The target was an LprI N-terminal domain-containing protein (named for the lysozyme inhibitor LprI) from Alteromonadales.

Target sequence: MTKSNYLLKLTAIVLLTTSQYSFADEACTLAAKATTDEAKRYIQCLDSQIDKAKQAQGSWIQKRKYELTKSQESTGNTQVLPLFMRSIKNNEKYLESACQWRYLIKLPNATTAAISYKLCEIELINQFTESLKHPF

Starting nanobody, numbered sequentially: QVQLQESGGGLVQPGGSLRLSCAASGSVSSIKFIGWYRQPPGKQREWVATISSDGSTYYADSVKGRFAISRDNAKNTVYLQMNDLKPEDTAVYYCNANSNGGLSWGQGTQVTVSS

Structure prediction before any mutation:
Amino acid sequence: MTKSNYLLKLTAIVLLTTSQYSFADEACTLAAKATTDEAKRYIQCLDSQIDKAKQAQGSWIQKRKYELTKSQESTGNTQVLPLFMRSIKNNEKYLESACQWRYLIKLPNATTAAISYKLCEIELINQFTESLKHPF
Amino acid sequence: QVQLQESGGGLVQPGGSLRLSCAASGSVSSIKFIGWYRQPPGKQREWVATISSDGSTYYADSVKGRFAISRDNAKNTVYLQMNDLKPEDTAVYYCNANSNGGLSWGQGTQVTVSS
């Protein structure tokens, strides 16, 4: 009786939780001497990471926009929300120029250039999202 | 997904001109860069020119002043105007796009510069 209960507990806890979360959050990796197919799959993985980062940032933008809209309704201060929205536009412009030179410096290798640009995108999207999380 | 099709290659005499076209279809609004590359006979593929989504243009030293890259957004087409062509410009020319859907290549168009 005690042995069977113990085995069921151990098996259920370890196998189910680690497998699901590891698969969902697996980082993109590329071997030093990657084949063309490995590089293509790596780029697809980076594009998936960009989509995740954009979704997370979008959620935080909507959260802050809602909070600032409520603050405007309660205080009458109409200046904050437009400044917030301007910062979002300016971050998009900054990201483009900041990542563009990282692409160009890798030419003539088109694959390496694409990878460099996408890694830069992930980093800068995540950095701006972290700034949105700061309390006010 | 972005699909690319090159056209405009052909046979031309030294000193002549050609204009290559790279027509893009699919997820064209996600394109960040379109570039021209060329592969001379028996040599590795080399970079020629790039245009970014903001319209900035960049060239390899070997083609500066002779080649011009441009874009027609209405037609989703990038052009490579090649002037003062030389025998060493003989190659298969490929366009390439970096987009949110990955890195895409066209099939290539042959340019031959010969007397």

All structures and binding outcomes described here were predicted by a model rather than measured.

The first mutant carried N100G and G101S in the nanobody's CDR3. Asn100 had grazed the target's Asp47, Lys54 and Lys118, and Gly101 had grazed only Asp47. The modelled interface improved, and this mutant became the parent. Both new residues just brushed target Asp47, so the contacts did not explain the gain. Moving the flexible glycine may have let the loop sit more comfortably.

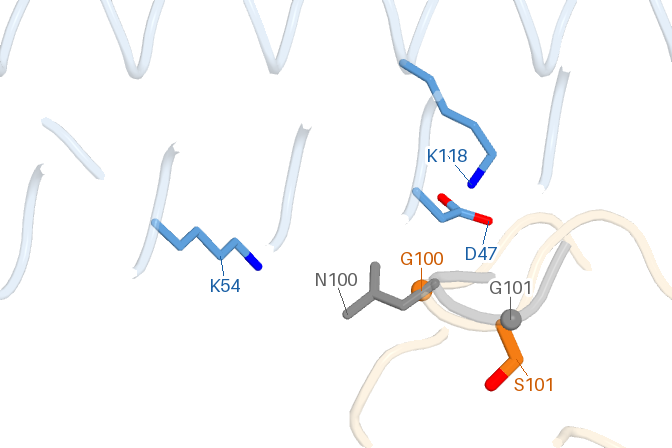
N100G and G101S, with old side chains in gray, new ones in orange, and target Asp47, Lys54 and Lys118 in blue. Here and below, any dashes link polar atoms that lie close in one sampled model; the text follows the consensus of the predictions, so the two can differ.

Next came N98F and G100P, also in CDR3. The parent's Asn98 had rested against target Tyr103 and Ala114 and hydrogen-bonded to Lys118, while Gly100 had skimmed target Asp47. The modelled interface deteriorated. Phe98 reached further, to target Tyr117, and Pro100 made a backbone hydrogen bond to Lys118, but the binder's Tyr58, Ser99 and Gly102 lost their hydrogen bonds to the target. Extra bulk or stiffness probably disturbed the surrounding fit.

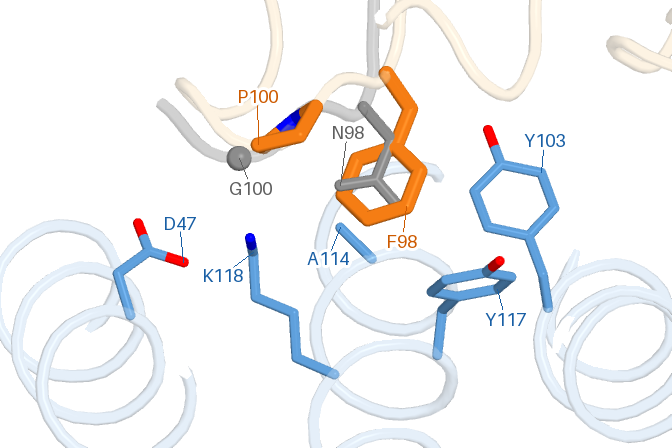
N98F and G100P among target Asp47, Tyr103, Ala114, Tyr117 and Lys118.

S52V in CDR2 was paired with S99T in CDR3. Ser52 had hydrogen-bonded to target Gln100, and Ser99 had a backbone hydrogen bond to target Lys118. The result was a poorer modelled interface. Val52 traded its polar bond for packing against Gln100, Thr99 kept the backbone bond, and binder Leu103 came away from target Ala110. Both replacements branch close to the backbone, which may have been awkward in either loop.

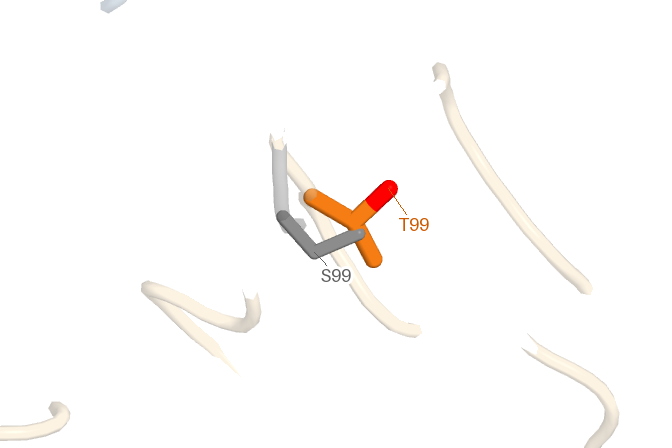
S99T, with no target residue near enough to be drawn.

Another mutant combined F33V in CDR1 with G100K. Phe33 had lain against the target's Gln100, Tyr103 and Tyr117, whereas Gly100 had only brushed target Asp47. The modelled interface deteriorated sharply. Val33 still met the tyrosines but not Gln100, and Lys100 merely grazed target Asp47 and Asp51. Binder Asp54 and Tyr58 also lost their hydrogen bonds to Gln100, suggesting a shift that spread into CDR2.

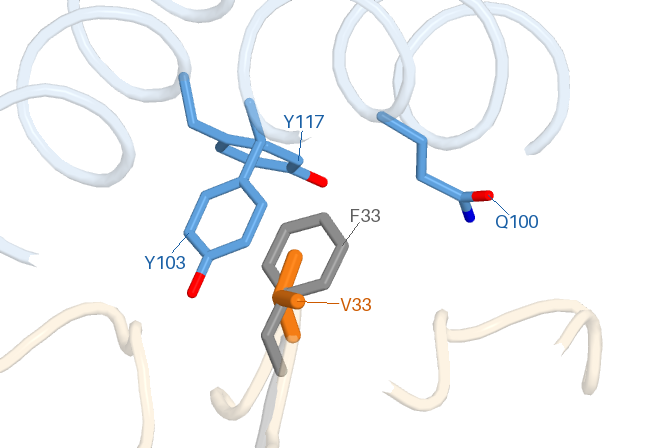
F33V beside target Gln100, Tyr103 and Tyr117.

F33Y and S99E changed that same packed phenylalanine and the serine with the backbone bond to target Lys118. A large deterioration of the modelled interface followed, and the nanobody could not be placed reliably. With no trustworthy contacts, the cause stayed open: the added hydroxyl may have lacked room, or the glutamate may have been repelled by target Asp47.

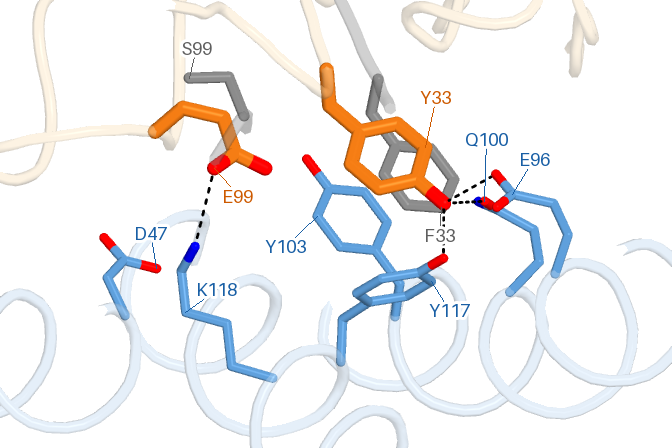
F33Y and S99E with target Asp47, Glu96, Gln100, Tyr103, Tyr117 and Lys118.

T50I came with S99N. Thr50, in CDR2, had lightly touched target Tyr103 and Leu107, and Ser99 had its backbone link to target Lys118. Here the modelled interface became much worse. Yet Ile50 packed against target Tyr103 and Leu104, and Asn99 retained the link. The contacts offered no explanation, and they showed that added hydrophobic packing did not guarantee a better prediction.

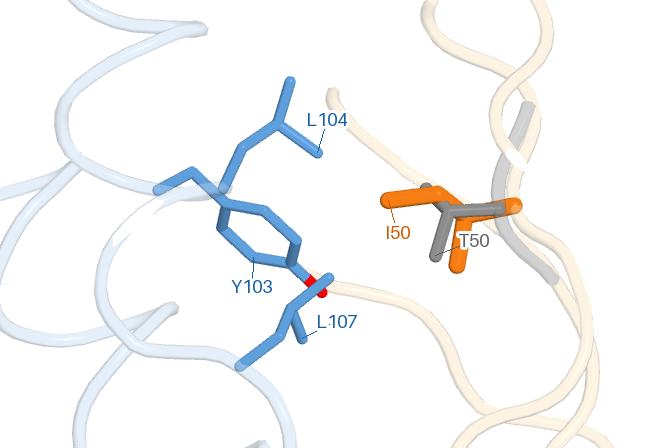
T50I next to target Tyr103, Leu104 and Leu107.

S99L and G100Y replaced neighbours in CDR3, the serine bonded to target Lys118 and the glycine near target Asp47. The modelled interface deteriorated severely, leaving no dependable binding arrangement. Large side chains may have been hard to accommodate in a stretch of loop built from small residues.

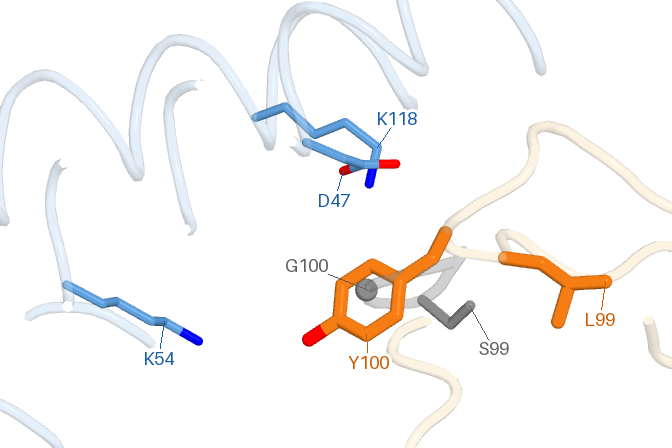
S99L and G100Y with target Asp47, Lys54 and Lys118.

In the mutant with F33Q and G102E, the substitutions fell on the ring beside target Gln100, Tyr103 and Tyr117 and on a CDR3 glycine with a backbone hydrogen bond to target Asp47. The pair made the modelled interface far worse. Gln33 kept the tyrosine contacts and hydrogen-bonded to Gln100, but binder Asp54 and Tyr58 lost their own bonds to it. Glu102 found no stable partner, plausibly because its negative charge was unwelcome near Asp47.

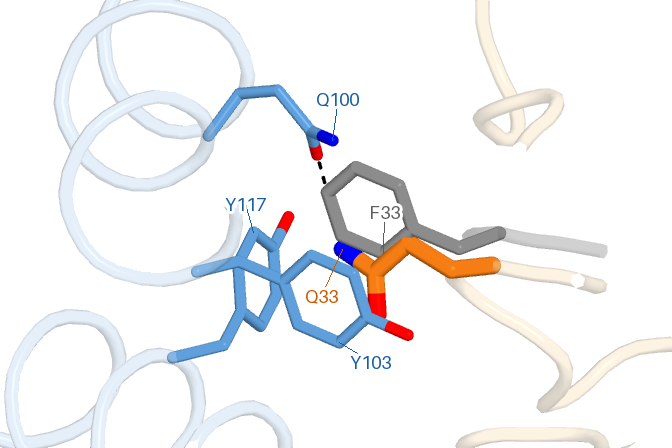
F33Q against target Gln100, Tyr103 and Tyr117.

F33V was then tried with S99R, again altering the residue against the target's tyrosines and the one bonded to its Lys118. The modelled interface deteriorated greatly, and the nanobody's position was too uncertain to read contacts from. Valine had now appeared in two much poorer mutants, hinting that it filled the site badly, although it was never tested alone.

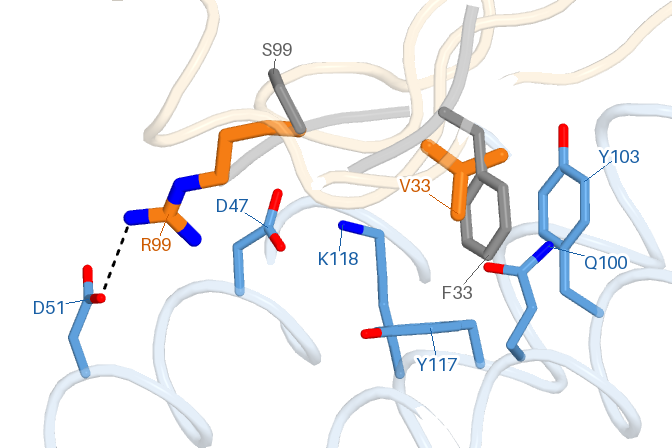
F33V and S99R amid target Asp47, Asp51, Gln100, Tyr103, Tyr117 and Lys118.

T50G and S53L both lay in CDR2, where Thr50 had skimmed target Tyr103 and Leu107 and Ser53 had hydrogen-bonded to target Glu96. There was a steep decline in the modelled interface. Gly50 made no lasting contact, and Leu53 leaned on Glu96 with no polar group to offer it. Binder Phe33 left target Tyr117, and binder Asp54 and Tyr58 lost their bonds to target Gln100, so the loop had probably shifted.

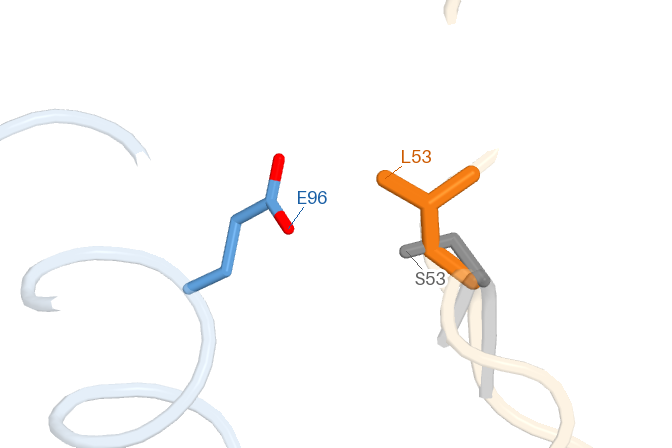
S53L alongside target Glu96.

D54E and G100F lengthened the CDR2 aspartate that hydrogen-bonded to target Gln100 and put a ring on the glycine near target Asp47. The modelled interface deteriorated markedly, and no reliable placement emerged. The longer acid may have spoiled the hydrogen bond's geometry, or CDR3 may have needed its glycine's flexibility.

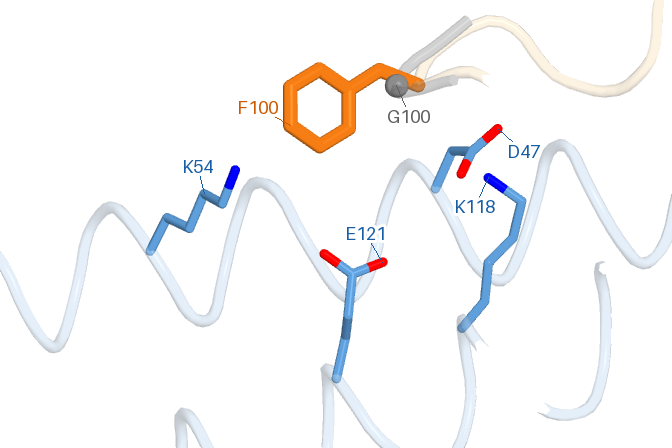
G100F with target Asp47, Lys54, Lys118 and Glu121.

F33L and S52A followed. Phe33 had contacted target Gln100, Tyr103 and Tyr117, and Ser52 had hydrogen-bonded to that glutamine. The modelled interface improved, making this the new parent. Leu33 stayed against the tyrosines, while Ala52 packed against Gln100. An aromatic ring was evidently dispensable at binder position 33. Leucine may have supplied enough hydrophobic reach while alanine fitted snugly nearby, though their contributions could not be separated.

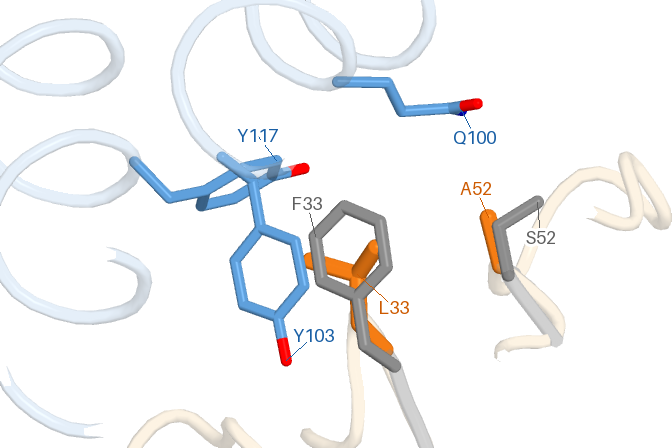
F33L and S52A beside target Gln100, Tyr103 and Tyr117.

The next substitutions were D54N and N98V. Binder Asp54 had hydrogen-bonded to target Gln100 while sitting near the similarly charged Glu96, and binder Asn98 had touched target Ala114 and hydrogen-bonded to Lys118. Together they improved the modelled interface, and both passed into the parent. Asn54 kept the bond to Gln100 without the negative charge, which probably relieved repulsion. Val98 gave up the Lys118 bond but offered Ala114 a nonpolar partner. Binder Tyr37 also gained a hydrogen bond to target Tyr103, and binder Leu103 reached Ala114. Either substitution could have driven the gain.

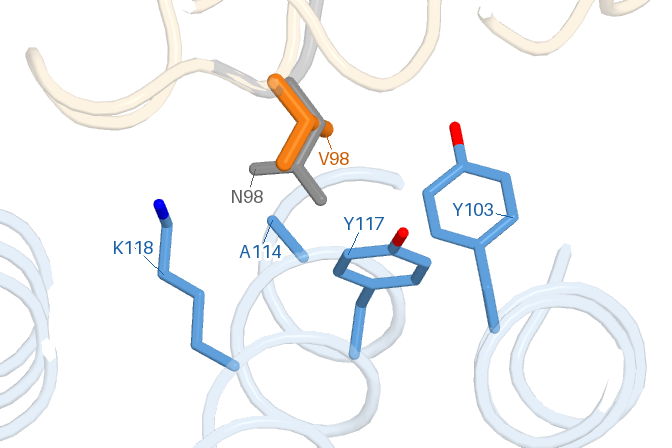
N98V among target Tyr103, Ala114, Tyr117 and Lys118.

S53R and V98G replaced a serine that now only grazed target Glu96 and the valine resting on target Ala114. The modelled interface deteriorated substantially. Arg53 made no persistent contact despite the nearby acid, and Gly98 scarcely reached target Ile43 and Ala114. Binder Lys32 gained a salt bridge to target Glu121, but binder Leu103 moved from target Ala110 and Ala114 to Lys40 and Ile43, and binder Gly102 lost its bond to target Asp47. Removing the valine may have let CDR3 rearrange.

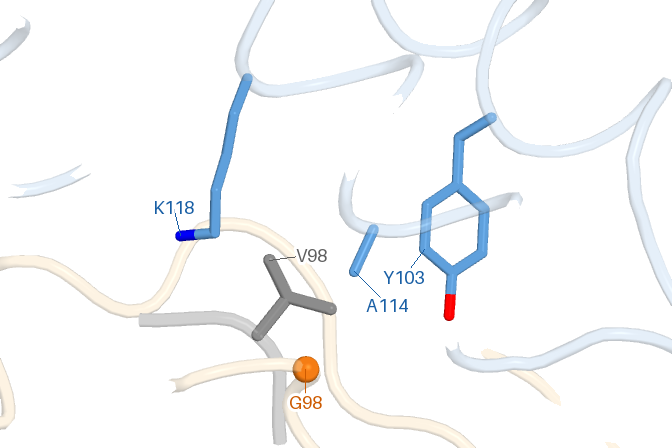
V98G with target Tyr103, Ala114 and Lys118.

N96Q and G100P altered CDR3 residues with only light contacts, Asn96 to target Tyr103 and Ala110 and Gly100 to target Asp47. The modelled interface came out far poorer. Gln96 brushed Tyr103, Pro100 brushed target Asp47 and Lys118, and binder Leu103 again left target Ala110 for Ile43. The replaced residues may have mattered more for loop shape than for direct contact.

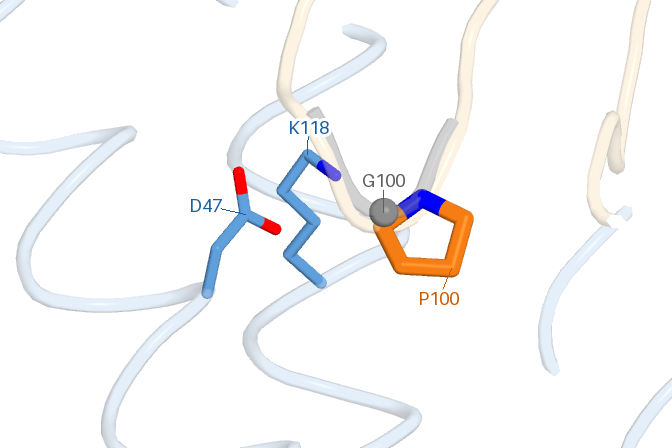
G100P near target Asp47 and Lys118.

N96W and G102Y put aromatic side chains in place of the asparagine near target Tyr103 and Ala110 and the glycine bonded to target Asp47. The modelled interface deteriorated heavily, with no convincing docked arrangement. Crowding was a possible cause, as was the loss of a backbone shape that glycine adopts easily.

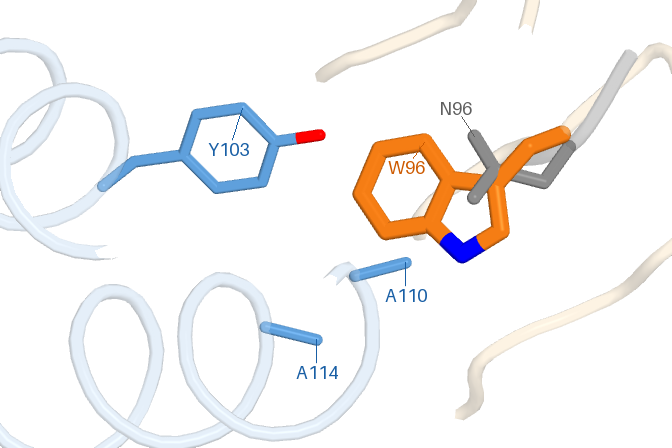
N96W, laid onto the parent's pose, with target Tyr103, Ala110 and Ala114.

K32S and L33G shortened adjacent CDR1 residues. Lys32 had lain against target Tyr117, close to the like charge of target Lys54, and Leu33 had contacted target Tyr103 and Tyr117. The modelled interface suffered a large deterioration, and the nanobody's placement became uncertain. Any relief of repulsion was probably outweighed by removing the side chains that covered the tyrosines.

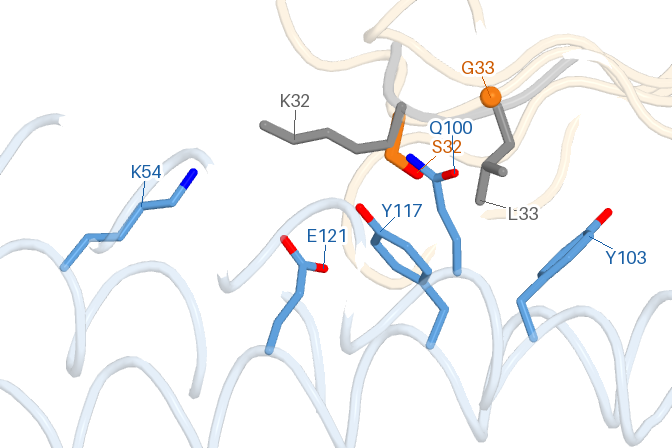
K32S and L33G, laid onto the parent's pose, with target Lys54, Gln100, Tyr103, Tyr117 and Glu121.

The best design overall carried F33L, S52A, D54N, N98V, N100G and G101S. Its modelled interface was confidently predicted and greatly improved over that of the starting nanobody.

Final sequence: QVQLQESGGGLVQPGGSLRLSCAASGSVSSIKLIGWYRQPPGKQREWVATIASNGSTYYADSVKGRFAISRDNAKNTVYLQMNDLKPEDTAVYYCNAVSGSGLSWGQGTQVTVSS

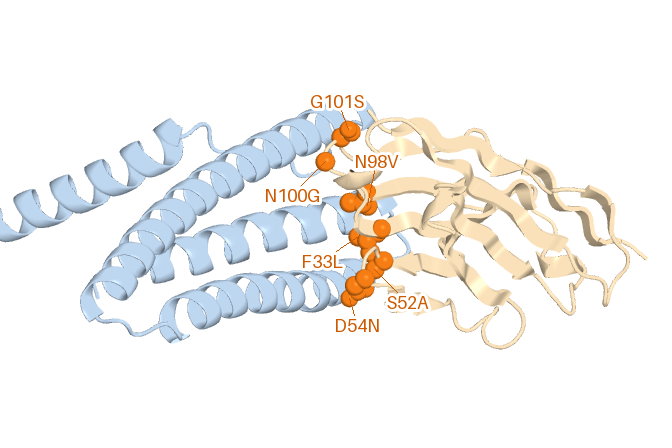
The whole final complex, with the target in pale blue, the binder in pale orange, and side chains that differ from the start as orange spheres.

Against this target, the predictions favored hydrophobic cover over a mostly helical surface. The binder's Leu33 and Lys32 met target Tyr117, with Leu33 also on Tyr103, while its Val98 and Leu103 covered the target's Ala110, Thr111 and Ala114 patch. Medium-sized nonpolar side chains featured in the best design, leucine at 33 and valine at 98. Framework residues Tyr37, Trp47 and Trp105, which were never varied, added aromatic packing around target Leu107, Pro108 and Ala110.

Around that core, the predictions favored a small Ala52 and neutral hydrogen-bonding residues, Asn54 and Tyr58, facing target Gln100. They also favored small residues at binder positions 99 to 102, preserving the backbone bonds to target Lys118 and Asp47. Since substitutions always came in pairs, the warnings remained inferences: avoid bulk or proline in that CDR3 stretch, larger residues at binder positions 53 and 96, glycine at 33 or 98, and negative charge beside target Glu96.